User: The target is a TPR repeat-containing protein from Nostocaceae, possibly just one domain of it: MNKLNIYETWFDQGMALQESDKHAEALACFQKAIEMKPDFIPAWVYQGISLEQLERYDEALASFDEAIEINPNVTDLWYNKGATLCTLQHYEDAMTCFDKVLEIDPNNAIAQTARSLTLSTLESFKQAQKSTTLDVKEQPALSHVLNNTEARTTKVAKLSKL

The starting design is an 81-residue minibinder: MSEVEALERNMRLLNKFVREFIEENPERFERVTSPEEFLEALEEFLDSLDIPEEEKERIRRLLRRYVRRLLRAFRRAARRR

Backbone model:
């Protein structure tokens, strides 16, 4: 392609295939990009996403971990890992990942939202399991978490009553 | 490092958009109780903006990647009942 490197060409093809829901074909393209440039973080990320769509969750997590090992300070990497862990219903581990996003970028509204929903789901599961009263008196809107940084880190419990 | 800048720029763009929604539509946001309602509200807000269609399409792709994917995770939990 014009001035693109060959690994970027494979990556771009993989992206187009993923947008068409052709996840196995996209995966093959991302693998080619990784073979040509093993430290190309975007290819590890989108390989992980394709693997998740193919329900190959352990491989997806390993792919995200490879990207994180290359550069642990990229919020996108931790968010993608957390989202895959949510799919596995591994909510406590997902919370750790979203906390990493918020350590890097405290004003990350998407991560704040993902964390709040994950916590709310975890709290609902525990409540149904135990039939006990948690800190759930009313159904607060998501807005309470996103409008208050303190509530984001220490008082997410109000949102978790969903 | 330039290779990850696009990922970070996309995250920043999407977060800026989401925060603008919350700040400009606090009542609509306060009624949101699910990922599906959140995505719907964001898409309605996006359609209402007076910005170039190319920029709207960029944000739509980010919503699919970040918000819709999260929605899928919680929908899978619901289906298992």
């Amino acid at each position: 392609m014009n001035k693109l490197n060959i690994y970027e060409t494979w990556f771009d093809q993989g992206m187009a295939l993923q947008e068409s829901d052709k996840h196995a074909e996209a995966l093959a393209c991302f693998q080619k990009a990784i073979e040509m440039k093993p430290d190309f973080i975007p290819a590890w990320v989108y390989q992980g996403i394709s693997l998740e769509q193919l329900e190959r969750y352990d491989e997806a997590l390993a792919s995200f971990d490879e990207a994180i090992e290359i550069n642990p300070n990229v919020t996108d990497l931790w968010y993608n890992k957390g989202a895959t862990l949510c799919t596995l219903q591994h909510y406590e581990d997902a919370m750790t990942c979203f906390d990493k996003v918020l350590e890097i970028d405290p004003n990350n509204a998407i991560a704040q939202t993902a964390r709040s929903l994950t916590l709310s789901t975890l709290e609902s599961f525990k409540q149904a399991q135990k039939s006990t009263t948690l800190d759930v008196k009313e159904q607060p809107a998501l807005s309470h978490v996103l409008n208050n940084t303190e509530a984001r880190t220490t008082k997410v419990a109000k949102l978790s009553k969903l | 490092m330039s290779e990850v800048e696009a990922l970070e720029r996309n995250m920043r763009l999407l977060n800026k958009f989401v925060r603008e929604f919350i700040e400009e539509n606090p009542e609509r946001f306060e009624r949101v109780t699910s990922p599906e309602e959140f995505l719907e509200a964001l898409e309605e807000f996006l359609d209402s903006l007076d910005i170039p269609e190319e920029e709207k399409e960029r944000i739509r792709r980010l919503l699919r990647r970040y918000v819709r994917r999260l929605l899928r995770a919680f929908r899978r939990a619901a289906r298992r009942r």

How does it sit on the target?

Expert: Mainly through its first and fourth helices. On helix 1, V4 rests against target I41 and V74, E8 hydrogen-bonds to target T75 and the backbone of D76, and N15 and V18 meet the target's N108–I110 stretch. On helix 4, R65 and Y66 engage target D76, R69 pairs with target E52, and F74 lies against target L117, T118 and T121. All structures and binding effects here are computed and would need confirming by experiment.

User: The first step is E8S/I22P. What happens?

Expert: Predicted affinity is far lower, and the binder can no longer be placed reliably. Serine is much shorter than the glutamate that reaches target T75 and D76. Binder I22 has no lasting target contact, but proline there could disrupt helix 1. The two effects cannot be separated, and the starting design remains the baseline.

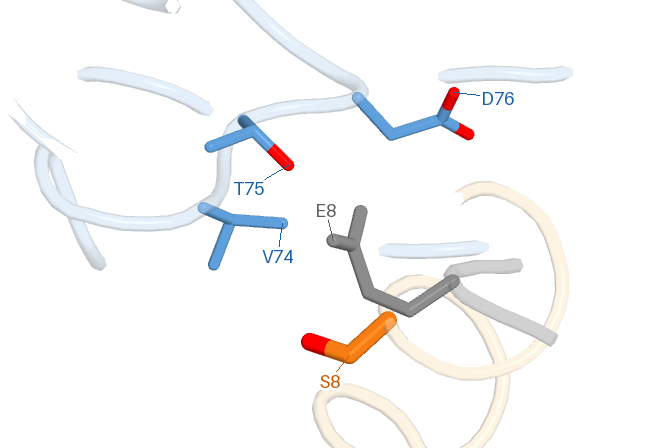
E8S beside target V74, T75 and D76, with the old side chain gray, the new one orange and target residues blue. Only one of the repeated predictions is pictured each time, with dashes for its possible hydrogen bonds; only those that persist from model to model count as bonds in the text.

User: What about E36S?

Expert: Predicted affinity is essentially unchanged. This helix 3 position makes no consistent target contact with either side chain. Elsewhere, binder R65 loses its salt bridge to target D76 without apparent cost. The substitution is not kept.

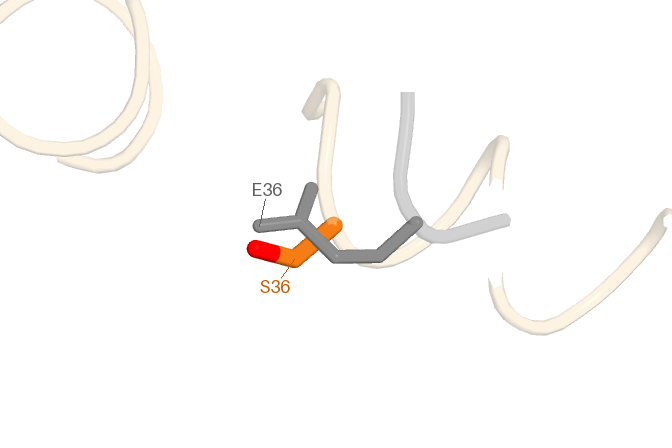
E36S, with no target residue near enough to draw.

User: And E8Y/R76Y?

Expert: The modelled interface deteriorates, and the binder shifts. Y8 trades glutamate's contacts with target V74, T75 and D76 for a hydrogen bond to the backbone of target N73. On helix 4, Y76 only grazes target Q89, giving up arginine's salt bridge to target E55 and hydrogen bond to target Y57. Either bulky ring might fit poorly, and both are dropped.

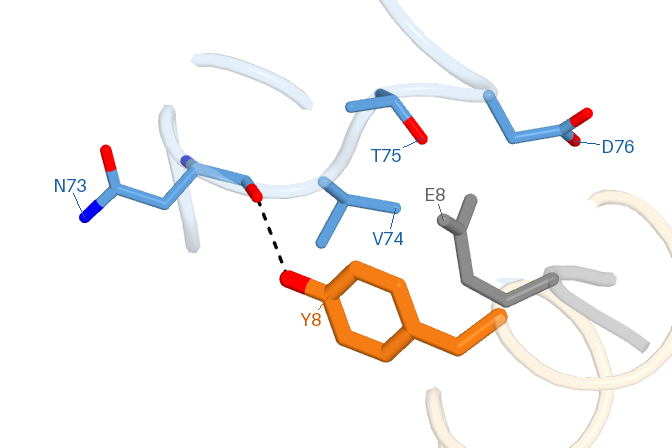
E8Y with target N73, V74, T75 and D76.

User: What does F38E do?

Expert: It is predicted to be tolerated, with no real gain. Phenylalanine on helix 3 touches target T113, whereas glutamate has no regular partner, so that contact seems dispensable here. The baseline keeps F38.

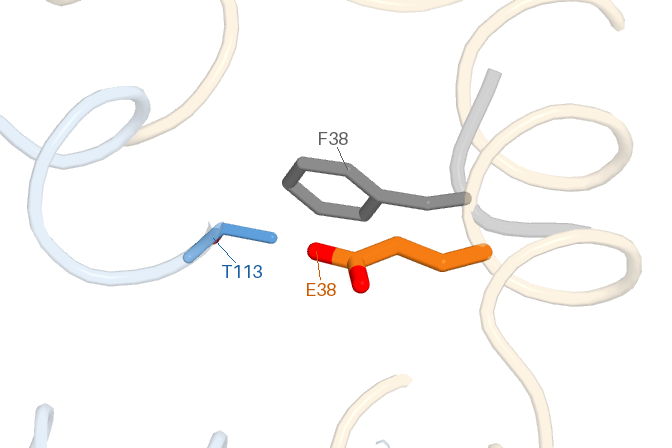
F38E beside target T113.

User: How does R80Q/R81L fare?

Expert: Predicted affinity is higher. At the end of helix 4, R80 merely brushes target Q89, while Q80 hydrogen-bonds to it and lies against target F125. The terminal R81 has no settled contact, but L81 meets target S124 and F125. Uncharged side chains plausibly suit this aromatic patch better, though neither substitution can be credited alone. The pair enters the baseline.

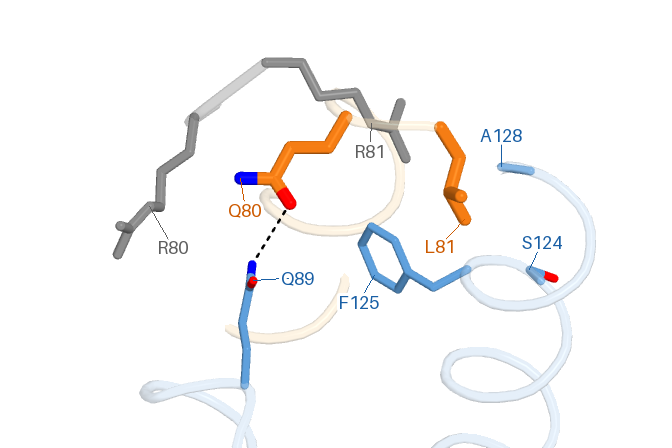
R80Q/R81L near target Q89, S124, F125 and A128, with the old binder overlaid on the new pose.

User: What about E3D on that baseline?

Expert: The predicted effect is neutral. Near the start of helix 1, glutamate touches target F40 and P42, and the shorter aspartate retains only F40. The extra reach appears to matter little, and E3 stays.

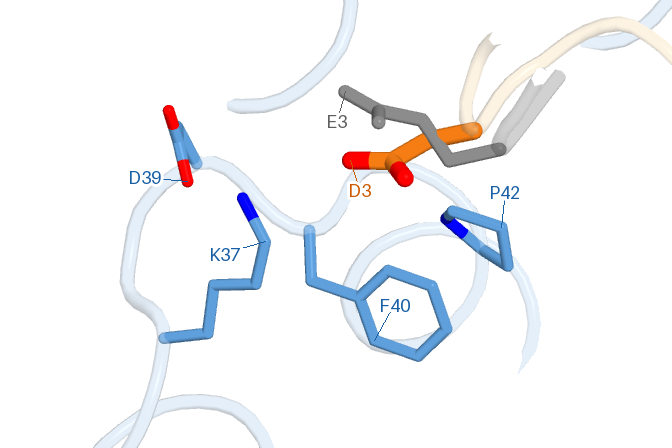
E3D among target K37, D39, F40 and P42.

User: And V4F, next door?

Expert: There is no appreciable predicted change. Phenylalanine meets the same target residues as valine, I41 and V74. This hydrophobic patch seems to accept a larger group without rewarding it, so the baseline retains V4.

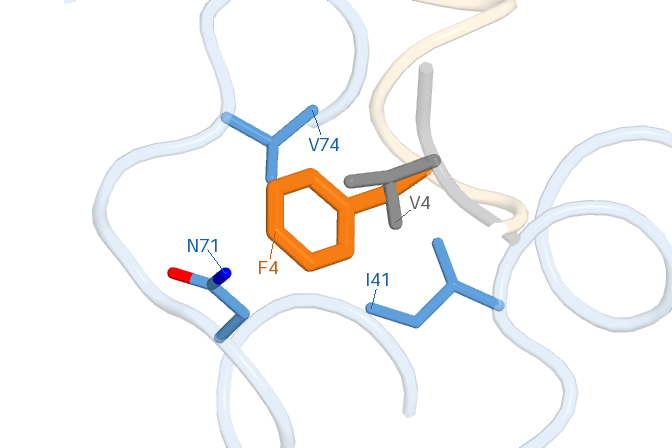
V4F with target I41, N71 and V74.

User: What happens with R69P?

Expert: It brings a predicted gain. Arginine on helix 4 forms a salt bridge with target E52 and a hydrogen bond with target N80, while proline makes no lasting target contact. Binder R65 regains its salt bridge to target D76, and binder L7 loses touch with target Y46. Removing a long neighbor may help R65 settle, but that bridge also disappears in neutral steps, and proline usually strains a helix. The contacts do not fully explain the result. P69 joins the baseline.

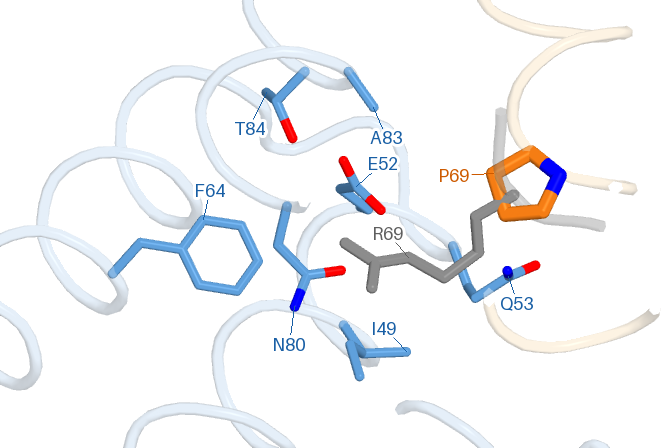
R69P with nearby target residues including I49, E52, Q53 and N80.

User: How about A77S?

Expert: Predicted affinity stays level. Alanine on helix 4 sits against target F125, whereas the more polar serine only skims target Y91 and T121. Binder Q80 also loses F125, while binder L81 picks up target A128, perhaps compensating. A77 remains.

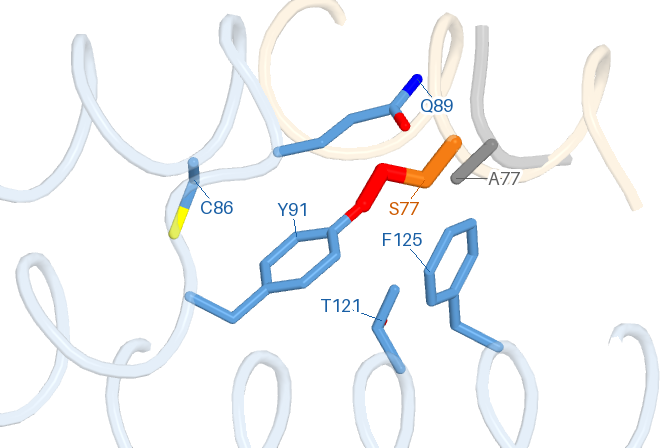
A77S among target C86, Q89, Y91, T121 and F125.

User: What does F29Y do?

Expert: The modelled interface improves. On helix 2, phenylalanine touches L162, the target's last residue. Tyrosine instead rests against target T113 and hydrogen-bonds to it. The added hydroxyl probably gives the ring a polar anchor beside the main interface. Y29 is carried forward.

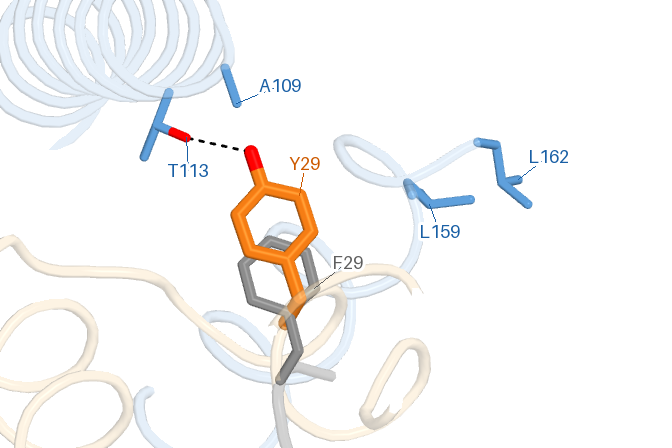
F29Y with target A109, T113, L159 and L162.

User: What about reversing a charge with E8R?

Expert: It is predicted to be tolerated, with affinity about the same. Arginine gives up glutamate's hydrogen bonds to target T75 and D76 and bonds to the backbone of target N73, while binder L7 gains contact with target V74. Glutamate is therefore not essential on this baseline, which cautions against blaming the earlier losses on position 8 alone. E8 is retained.

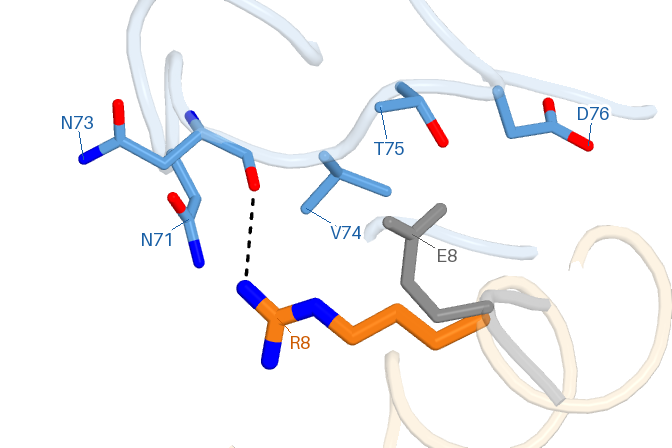
E8R near target N71, N73, V74, T75 and D76.

User: And R76E?

Expert: The predicted effect is negligible. By now, binder R76 makes only a glancing contact with target Q89, and glutamate lies more fully against that residue. Charge seems unimportant here, and the baseline is unchanged.

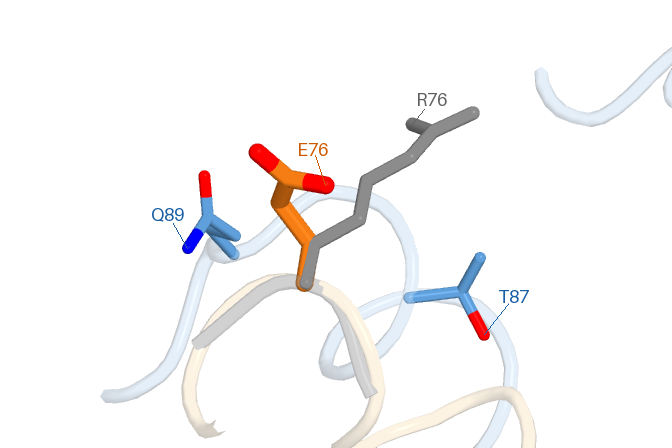
R76E beside target T87 and Q89.

User: What happens with F38E/R65N?

Expert: The predicted effect is negative. Binder position 38 again loses target T113. On helix 4, R65 hydrogen-bonds to target Y46 and N80, lies along target Y46 and I49, and pairs with target D76. The shorter, neutral asparagine keeps only I49. The binder shifts, and its E8 loses contacts with target V74 and T75. Since F38E alone is neutral on an earlier baseline, R65N is the likelier cause, though it is not tested alone. Neither is kept.

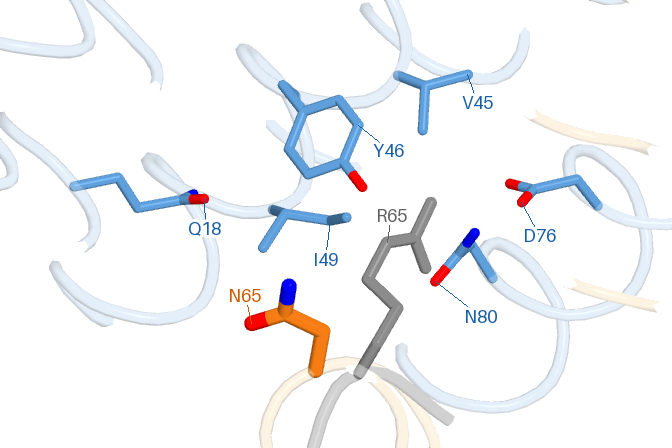
R65N with target Q18, V45, Y46, I49, D76 and N80.

User: What does E3D do on the current baseline?

Expert: Once more, predicted affinity holds steady. This time aspartate preserves the contacts with both target F40 and P42, so either acidic side chain seems to serve. E3 stays.

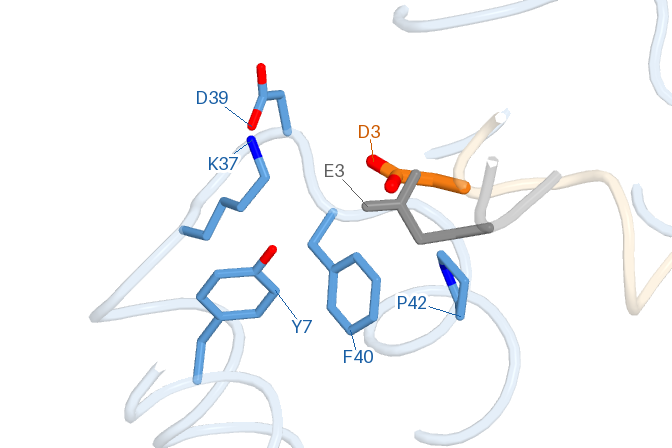
E3D near target Y7, K37, D39, F40 and P42.

User: How does R19H fare?

Expert: The modelled interface is about as good as before. Histidine on helix 1 keeps arginine's hydrogen bond to the backbone of target N107, and leans on target A109 instead of N107. A backbone partner need not require a charged side chain, which may explain the tolerance. The baseline keeps R19.

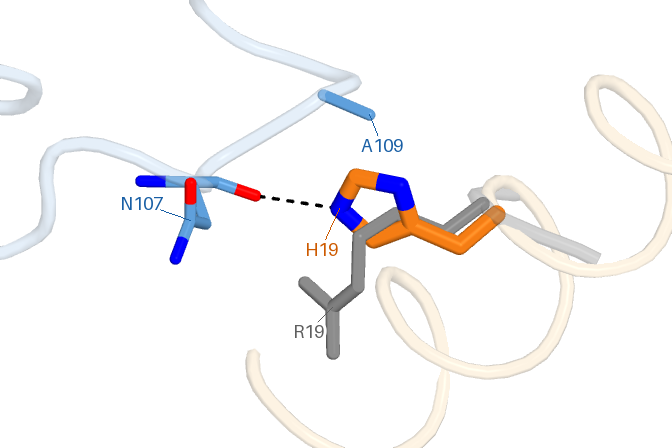
R19H beside target N107 and A109.

User: And N15A?

Expert: There is neither a predicted gain nor a loss. Asparagine on helix 1 hydrogen-bonds to target N108 and the backbone of target A109 and I110. Alanine cannot make those bonds but still nestles against N108 and I110. Its strong helix preference, or the lower cost of burying a nonpolar group, may offset the missing bonds. N15 is retained.

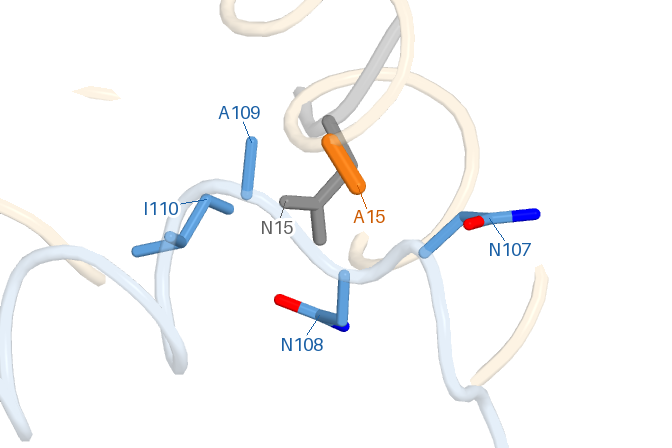
N15A with target N107, N108, A109 and I110.

User: What about V18R/Y29W?

Expert: The pair is predicted to be severely damaging. Valine on helix 1 fits against target A109 and I110, whereas arginine reaches to target N107 and forms a salt bridge with target D105. Tryptophan loses tyrosine's hydrogen bond to target T113 and touches target A109 instead. The binder shifts, pulling its E3 off target F40 and P42 and its V4 off target I41. Both larger side chains may crowd the area around A109, but their shares of the loss are unknown. Neither is adopted.

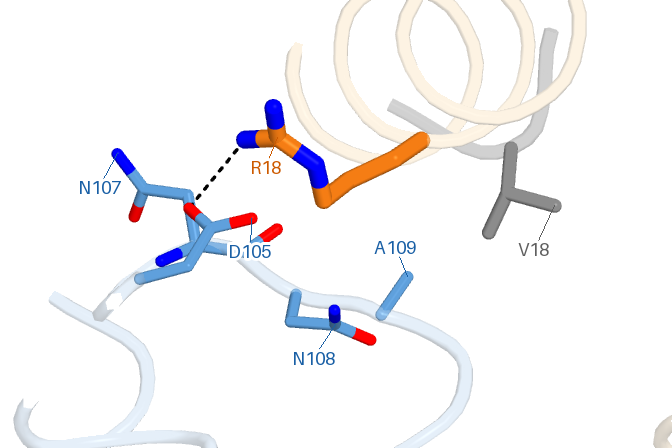
V18R near target D105, N107, N108 and A109, with the old binder overlaid on the new pose.

User: Which design comes out best overall?

Expert: The one carrying F29Y/R69P/R80Q/R81L. Its predicted affinity is far higher than the starting design's, and its interface is modelled with confidence.

Its sequence is: MSEVEALERNMRLLNKFVREFIEENPERYERVTSPEEFLEALEEFLDSLDIPEEEKERIRRLLRRYVRPLLRAFRRAARQL

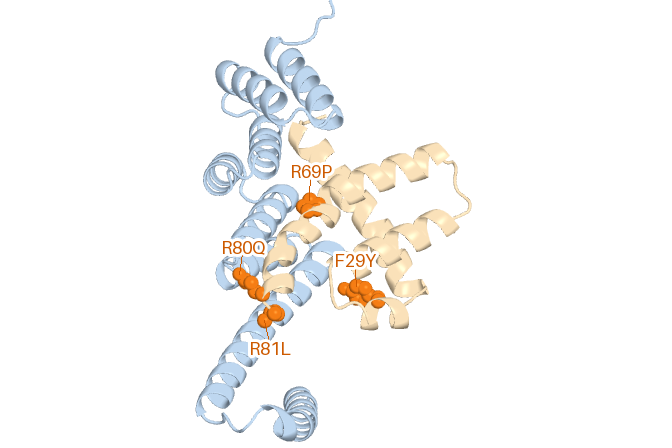
The final complex, with the target pale blue, the binder pale orange and side chains that differ from the start as orange spheres.

User: So what does this target want from a binder?

Expert: The predictions favor two helices supplying hydrophobic contacts around a polar center. Binder V4 covers target I41 and V74, M11 meets target Y79, L14 and V18 cover target I110, and F74 lies across target C86, L117, T118 and T121. At the center, binder R65 and Y66 engage target D76, and a long, positive side chain appears valuable at 65. Most of these roles are inferred from contacts rather than isolated substitutions.

The predicted gains come from tyrosine at binder position 29, bonding to target T113, from glutamine and leucine together at 80 and 81, against target Q89, S124 and F125, and from proline replacing arginine at 69, for uncertain reasons. Binder positions 3, 4, 8, 15, 19, 36, 38, 76 and 77 each accept a single substitution with little predicted change.

The predictions disfavor proline within helix 1 alongside serine at 8, tyrosines at both 8 and 76, a shortened 65 alongside an acidic 38, and bulkier residues at 18 and 29 together. They favor side chains that fit the existing pose, since a new salt bridge is no assurance of a better modelled interface when the rest of the binder moves.